The starting design was a nanobody modelled against an acylphosphatase from Verrucomicrobiota, lying with its framework and its CDR loops across a helix and a nearby strand of the enzyme. Everything said here about structures and binding comes from computational prediction, not measurement.

Target sequence: MRSRILYYGRVQGVGFRWNVAEIVKNFQLTGLVQNLPNGSVEVVLEGTDAEIKKASVAIDRKMKRYWTNREMESRNGEAHFSDFSIERRNR

Starting nanobody: QVQLQESGGGLVQAGGSLRLSCAASGRTENIEEMGWFRQAPGTEREFVAAIDTSGGSRYYADSVKGRFTISIDKAKNTVYLQMNSLKPEDTAVYYCAAIGKNPGGRNLVYWGQGTQVTVSS

The two are predicted to dock like this:
């Protein structure tokens, strides 16, 4: 399972990427977090449904003062990520 | 493998100033941003300021805009936080942080040990 989450609001320049990376360390997930040119933050989480759901809830709660809207898309498919970018580690 | 060493914390009267420093060492060539977070007792760690090491863009939390200035000496891989017009609510442990770009390698978040800033009223 791979989920792509777009966070909108006052989400860039507030430590969003750093907080996501710290949260994701607690889960068995790969993917990335990055700032997009349109002012949003993209979070991609790859792993089990259960781990993705737990991590996304933790991110939503930690950053609740900054985001006002989010969009989420999920798909099954081949693994694309070997680590999580911000704190990616080889397996 | 980046190490961060903070300095400059201390006790200061309200309205006063402090300057924090954070020196990065190790594999510093991939550091994209450096910044400061703070944590007061009983609170979550909060963003204070960050600077883009390549372009000089600076970001500030609303609570410190106009009072704090972040700067960088790229030759020394050292970031500074000039804190002016300090208030008791600025009392916290201040942590230096660094993050690298992901151009096909790892992006890592590195944290310093923290330096205490105490602002008395």
């Amino acid at each position: 399972m791979r989920s792509r989450i777009l966070y909108y609001g006052r989400v860039q320049g507030v430590g969003f990427r750093w907080n996501v990376a710290e949260i994701v360390k607690n889960f068995q997930l790969t993917g990335l977090v990055q700032n997009l040119p349109n002012g949003s933050v993209e979070v991609v989480l790859e792993g089990t449904d259960a781990e993705i759901k737990k991590a996304s809830v933790a991110i939503d709660r930690k950053m609740k003062r900054y985001w006002t809207n989010r969009e989420m898309e999920s798909r099954n498919g081949e693994a694309h990520f070997s680590d999580f970018s911000i704190e990616r580690r080889n397996r | 493998q980046v190490q961060l060493q903070e300095s400059g914390g201390g006790l200061v009267q309200a309205g006063g100033s402090l300057r924090l420093s954070c020196a990065a060492s190790g594999r510093t060539e991939n550091i994209e941003e450096m910044g400061w977070f703070r944590q007061a007792p009983g609170t979550e760690r909060e963003f204070v300021a960050a600077i883009d090491t390549s372009g000089g863009s600076r970001y500030y939390a609303d609570s410190v805009k106009g009072r704090f200035t972040i700067s960088i000496d790229k030759a020394k891989n050292t970031v500074y936080l000039q804190m002016n017009s300090l208030k008791p609510e600025d009392t916290a442990v201040y942590y230096c942080a660094a993050i690298g770009k992901n151009p096909g390698g790892r992006n890592l978040v590195y944290w310093g040990q923290g330096t205490q800033v105490t602002v008395s009223s």

With each chain numbered sequentially, the nanobody's Phe37, Ala50, Ile99 and Val109 gathered around the target's helical Trp18, while CDR3 also rested on the target's strand at Ser85 and Ile86. Binder residues Glu33, Glu44 and Asp62 formed salt bridges with target Arg17, Lys62 and Arg10, respectively. The binder's Phe47 and Tyr59 covered the target loop from Gly13 to Gly15, and its Trp111 hydrogen-bonded to target Glu22.

The first mutant, E33Y, replaced the CDR1 glutamate paired with the target's Arg17. Versus the starting design, it was predicted to bind far worse. No reliable binding pose emerged. Tyrosine is bulky and uncharged, so it probably made a poor partner for that arginine.

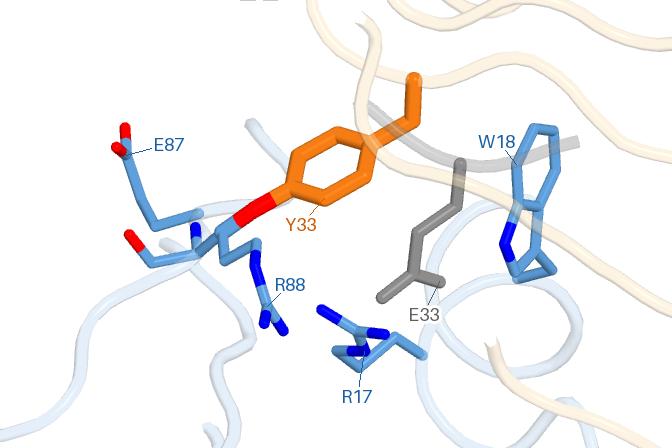
E33Y near target Arg17 and Trp18, with the old side chain in gray, the new one in orange and target residues in blue. Here and below, any dashes link polar atoms that lie close in one sampled model; the text follows the consensus of the predictions, so the two can differ.

I99S/G105L/N107H/L108F changed CDR3, where Ile99 touched target Trp18 and Ile86, Asn107 touched target Ser85 and Ile86, and the other two had no steady partner. The combination was predicted to be a major setback. The model could not place it confidently. Losing the hydrophobic isoleucine was a plausible cause, though the four substitutions could not be separated.

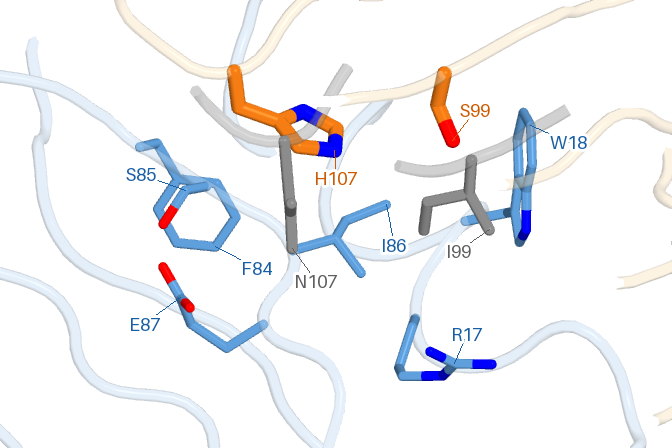
N107H and I99S, with target Trp18, Ser85 and Ile86.

N107G removed the CDR3 side chain lying against the target's Ser85 and Ile86. For binding, it was predicted to be beneficial, and it became the current lead. Gly107 made a backbone-to-backbone hydrogen bond with target Ile86, and its backbone also bonded to target Glu87. Next door, the binder's Arg106 reached target Gly31, Phe81 and Ser85. Glycine's small size and flexibility probably let the loop settle against the strand.

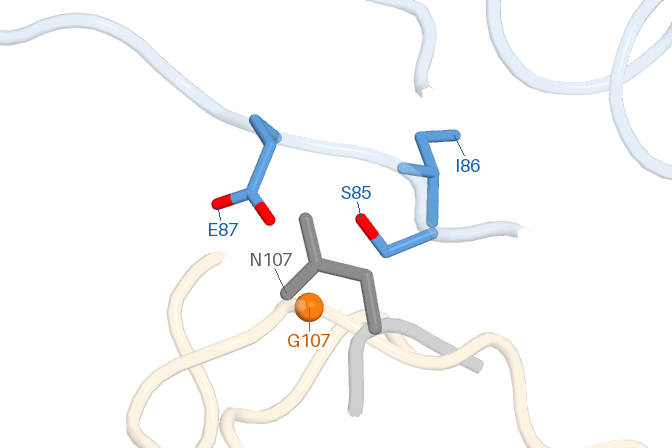
N107G beside target Ser85, Ile86 and Glu87.

I99A shortened the CDR3 residue that touched both Trp18 and Ile86 of the target. This variant was expected to bind far less avidly than the current lead. It had no dependable pose, suggesting that a methyl group could not fill the space between those hydrophobic side chains.

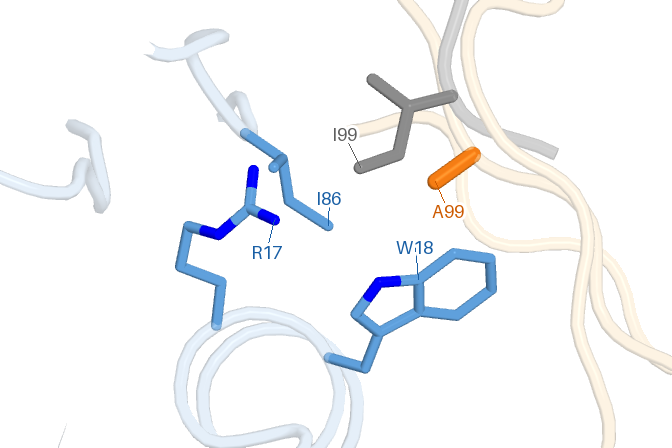
I99A with target Trp18 and Ile86.

E32L replaced a CDR1 glutamate that only grazed the target's Arg88. When it was introduced into the current lead, predicted binding weakened. Leu32 found no steady partner, and the binder's Glu33 lost its packing against Arg88. Even a loosely placed negative charge may have helped near that arginine.

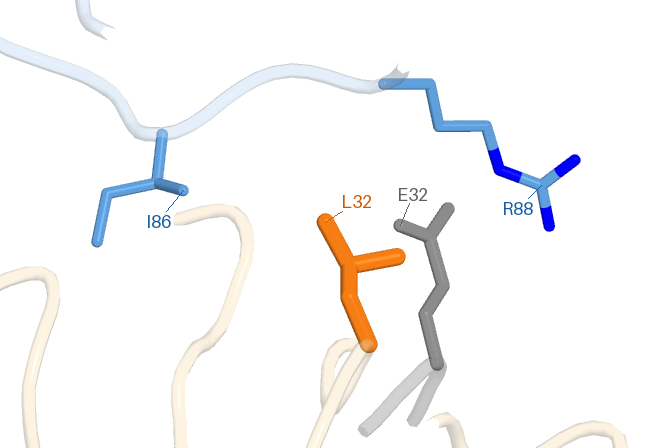
E32L near target Ile86 and Arg88.

I99V trimmed a single carbon from the isoleucine against target Trp18 and Ile86. Versus the current lead, it was computed to bind worse. Valine kept both contacts, but the binder's Arg106 lost its hydrogen bonds to target Gly31 and Ser85, and Gly107 lost its backbone pairing with target Ile86. Isoleucine's full length seemed to support the surrounding loop.

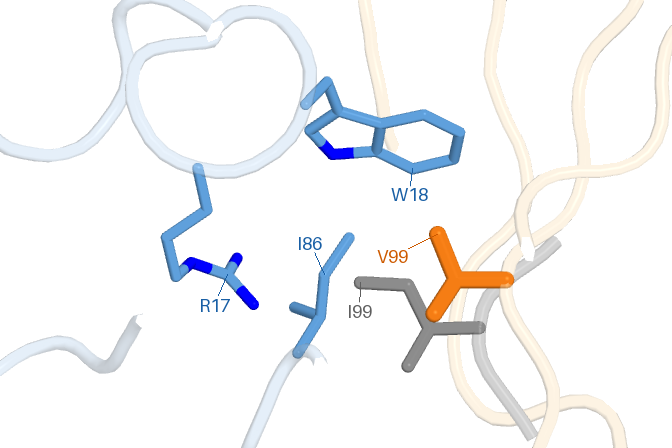
I99V with target Trp18 and Ile86.

D52E/A97W/A98W/G105R altered CDR2's Asp52, which formed a salt bridge with target Arg88, and three CDR3 positions. Ala97 sat against target Trp18, Ala98 brushed it, and Gly105 brushed target Glu87. The set was expected to be a severe setback. No trustworthy complex was obtained. Two added tryptophans could have crowded the site, but no substitution could be blamed individually.

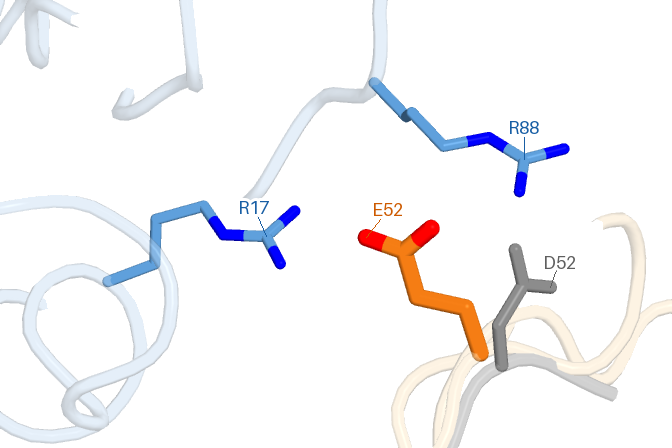
D52E near target Arg17 and Arg88.

V109I lengthened another CDR3 residue touching the target's Trp18 and Ile86. Its predicted effect on binding was beneficial, and it was carried forward. Isoleucine kept both partners and presumably filled the space more snugly. The binder's Tyr59 gained a hydrogen bond to target Trp18, and Glu32 took over from Glu33 in packing against target Arg88, although Arg106 let go of target Gly31 and Phe81.

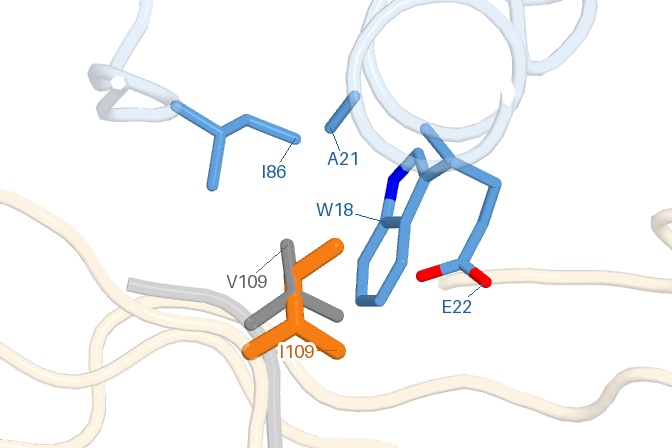
V109I among target Trp18, Ala21, Glu22 and Ile86.

E32Y replaced the CDR1 glutamate, which by now formed a salt bridge with the target's Arg88. The variant was predicted to bind less avidly than the current lead. Tyr32 lay against Arg88 and hydrogen-bonded to the backbone of target Ile86, while the bond to target Trp18 passed from the binder's Tyr59 to Glu33. As with leucine, the missing charge was the simplest explanation.

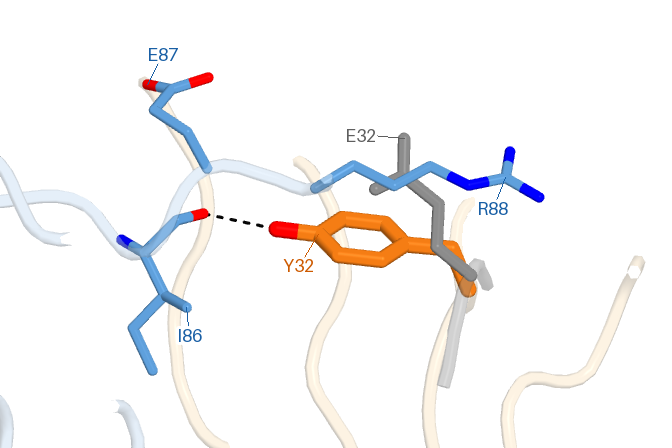
E32Y beside target Ile86, Glu87 and Arg88.

Y59S removed a CDR2 ring that covered target Gly13 and hydrogen-bonded to target Arg17 and Trp18. With it, modelled binding was essentially unchanged, and the current lead stayed. Serine still touched Gly13, the binder's Tyr60 paired with that glycine's backbone, and its Asp62 met target Tyr66. These contacts may have offset the lost hydrogen bonds.

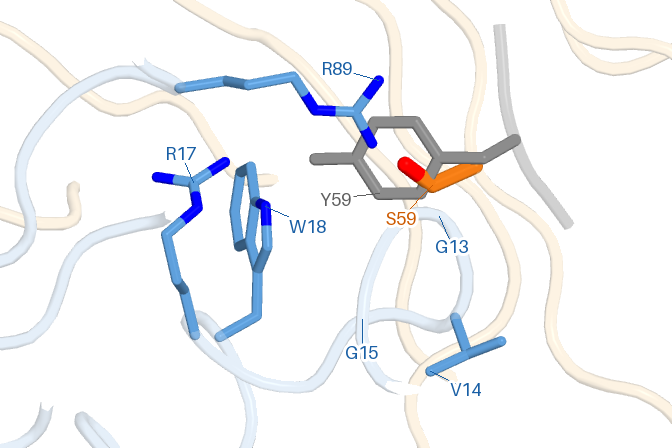
Y59S near target Gly13, Arg17 and Trp18.

E33D/S54A shortened the CDR1 acid touching target Arg17 and Trp18 and removed a CDR2 hydroxyl bonded to target Arg88. Versus the current lead, the pair was predicted to bind worse. Asp33 kept its salt bridge and packing, but Ala54 scarcely reached Arg88, and the binder's Tyr59 lost its bond to Trp18. Either the missing hydroxyl or the shorter acid could have been responsible.

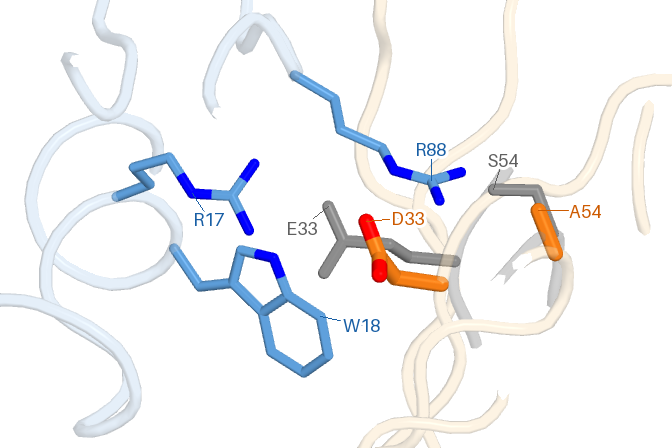
E33D and S54A with target Arg17, Trp18 and Arg88.

A98H enlarged a CDR3 residue at the fringe of the target's Trp18. By the predictions, it was likely a setback. Histidine made no closer contact, and the hydrogen bond to Trp18 shifted from the binder's Tyr59 to Glu33. The contacts offered no clear explanation.

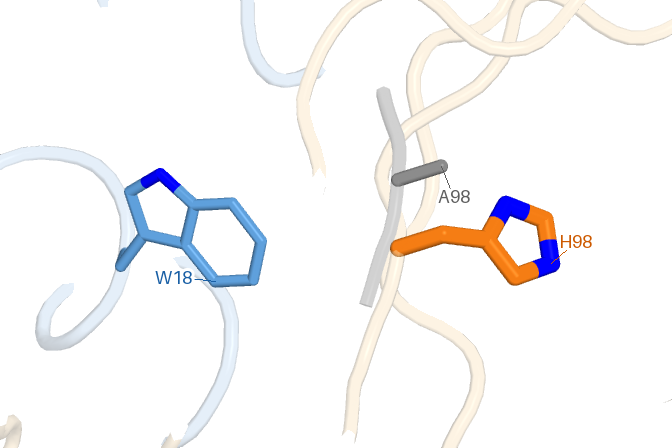
A98H next to target Trp18.

A97M enlarged the neighbouring alanine, which sat directly against target Trp18. For binding, it was predicted to be strongly detrimental. The model found no convincing pose. Together with the earlier mutant carrying tryptophan here, this suggested room for only a small side chain.

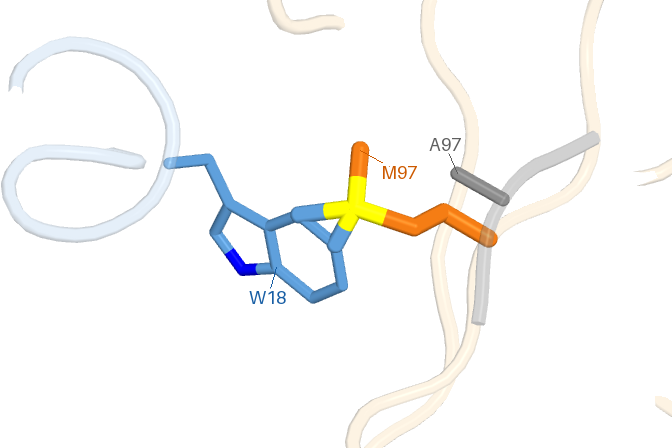
A97M next to target Trp18.

G104R/L108Q changed a CDR3 glycine with no steady partner and a leucine that skimmed target Ile86. This variant was expected to bind more avidly than the current lead, and replaced it. Arg104 formed a salt bridge with target Asp83, Gln108 stayed peripheral, and the binder's Tyr59 lost its bond to target Trp18. The new charge pair was a plausible reason, though neither substitution was tried alone.

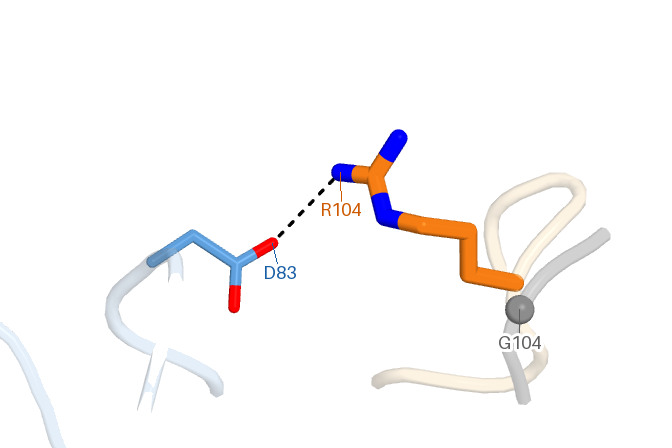
G104R with target Asp83.

N30S/M34V/R58A/K101L touched all three CDRs. Asn30 and Arg58 had no steady partners, Met34 grazed target Trp18, and Lys101 formed a salt bridge with target Glu87. When these were introduced into the current lead, predicted binding improved, and all four were kept. Leu101 gave up the salt bridge and the other three remained marginal, while the binder's Tyr59 regained hydrogen bonds to target Arg17 and Trp18. The benefit may have been indirect, through loop shape, and could not be assigned to one substitution.

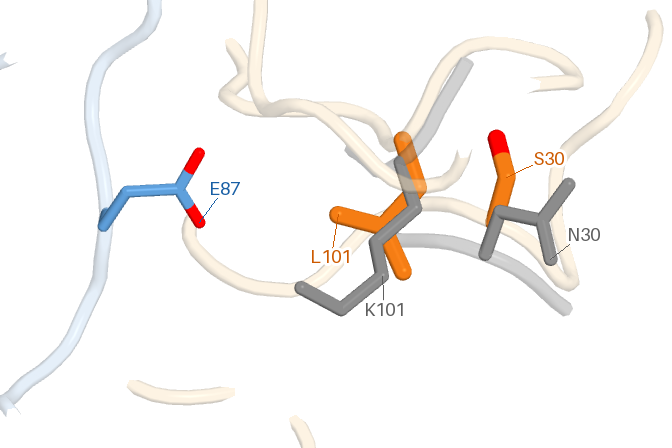
K101L and N30S, with target Glu87.

E33Y/A50S/Y59P/I109D changed four contacts of the target's Trp18. Glu33 and Tyr59 also engaged target Arg17, Tyr59 covered target Gly13, and Ile109 touched target Ile86. Versus the current lead, the mutant was computed to bind far worse. Tyr33 and Ser50 still met Trp18, and Pro59 still met Gly13, but positions 33 and 59 no longer bonded to Arg17. The binder's Asp109 left Trp18 for a salt bridge with target Lys25, and its Arg45 paired with target Glu22, while Arg106, Gly107 and Trp111 lost hydrogen bonds. The new charge pairs apparently could not compensate, and E33Y had already fared badly alone.

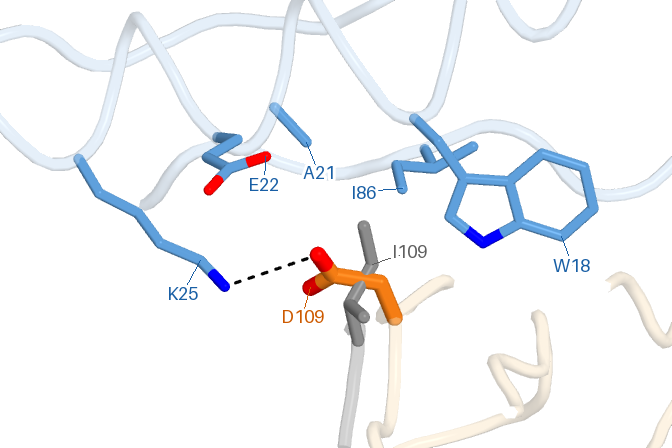
I109D among target Trp18, Glu22, Lys25 and Ile86.

The best design overall carried N30S/M34V/R58A/K101L/G104R/N107G/L108Q/V109I and was predicted to bind far better than the start, with a confidently modelled interface. In it, Arg104 hydrogen-bonded to target Ser82, and Arg106 held the salt bridge with target Asp83.

Final nanobody: QVQLQESGGGLVQAGGSLRLSCAASGRTESIEEVGWFRQAPGTEREFVAAIDTSGGSAYYADSVKGRFTISIDKAKNTVYLQMNSLKPEDTAVYYCAAIGLNPRGRGQIYWGQGTQVTVSS

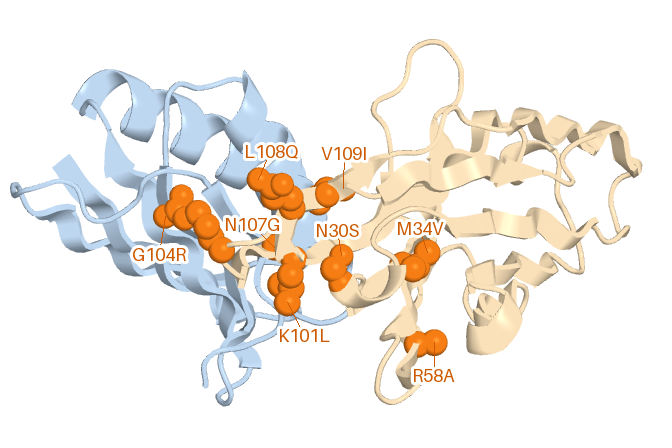
The whole final complex, with the target in pale blue, the binder in pale orange and side chains that differ from the start as orange spheres.

For this target, the predictions favored a close hydrophobic fit around its Trp18 and Ile86, with isoleucine at binder positions 99 and 109 and alanine at 97 and 98. They favored glycine at 107, allowing backbone pairing with the target's strand, and designs with CDR3 arginines near target Asp83. The target's Arg17 and Arg88 were best met by the binder's Glu33, Glu32, Asp52 and Ser54, although the last two were never varied alone. Binder position 59 tolerated serine, and the salt bridge from 101 appeared dispensable. The changes to avoid were shrinking 99, adding bulk at 97 or 98, and removing the negative charge at 32 or 33.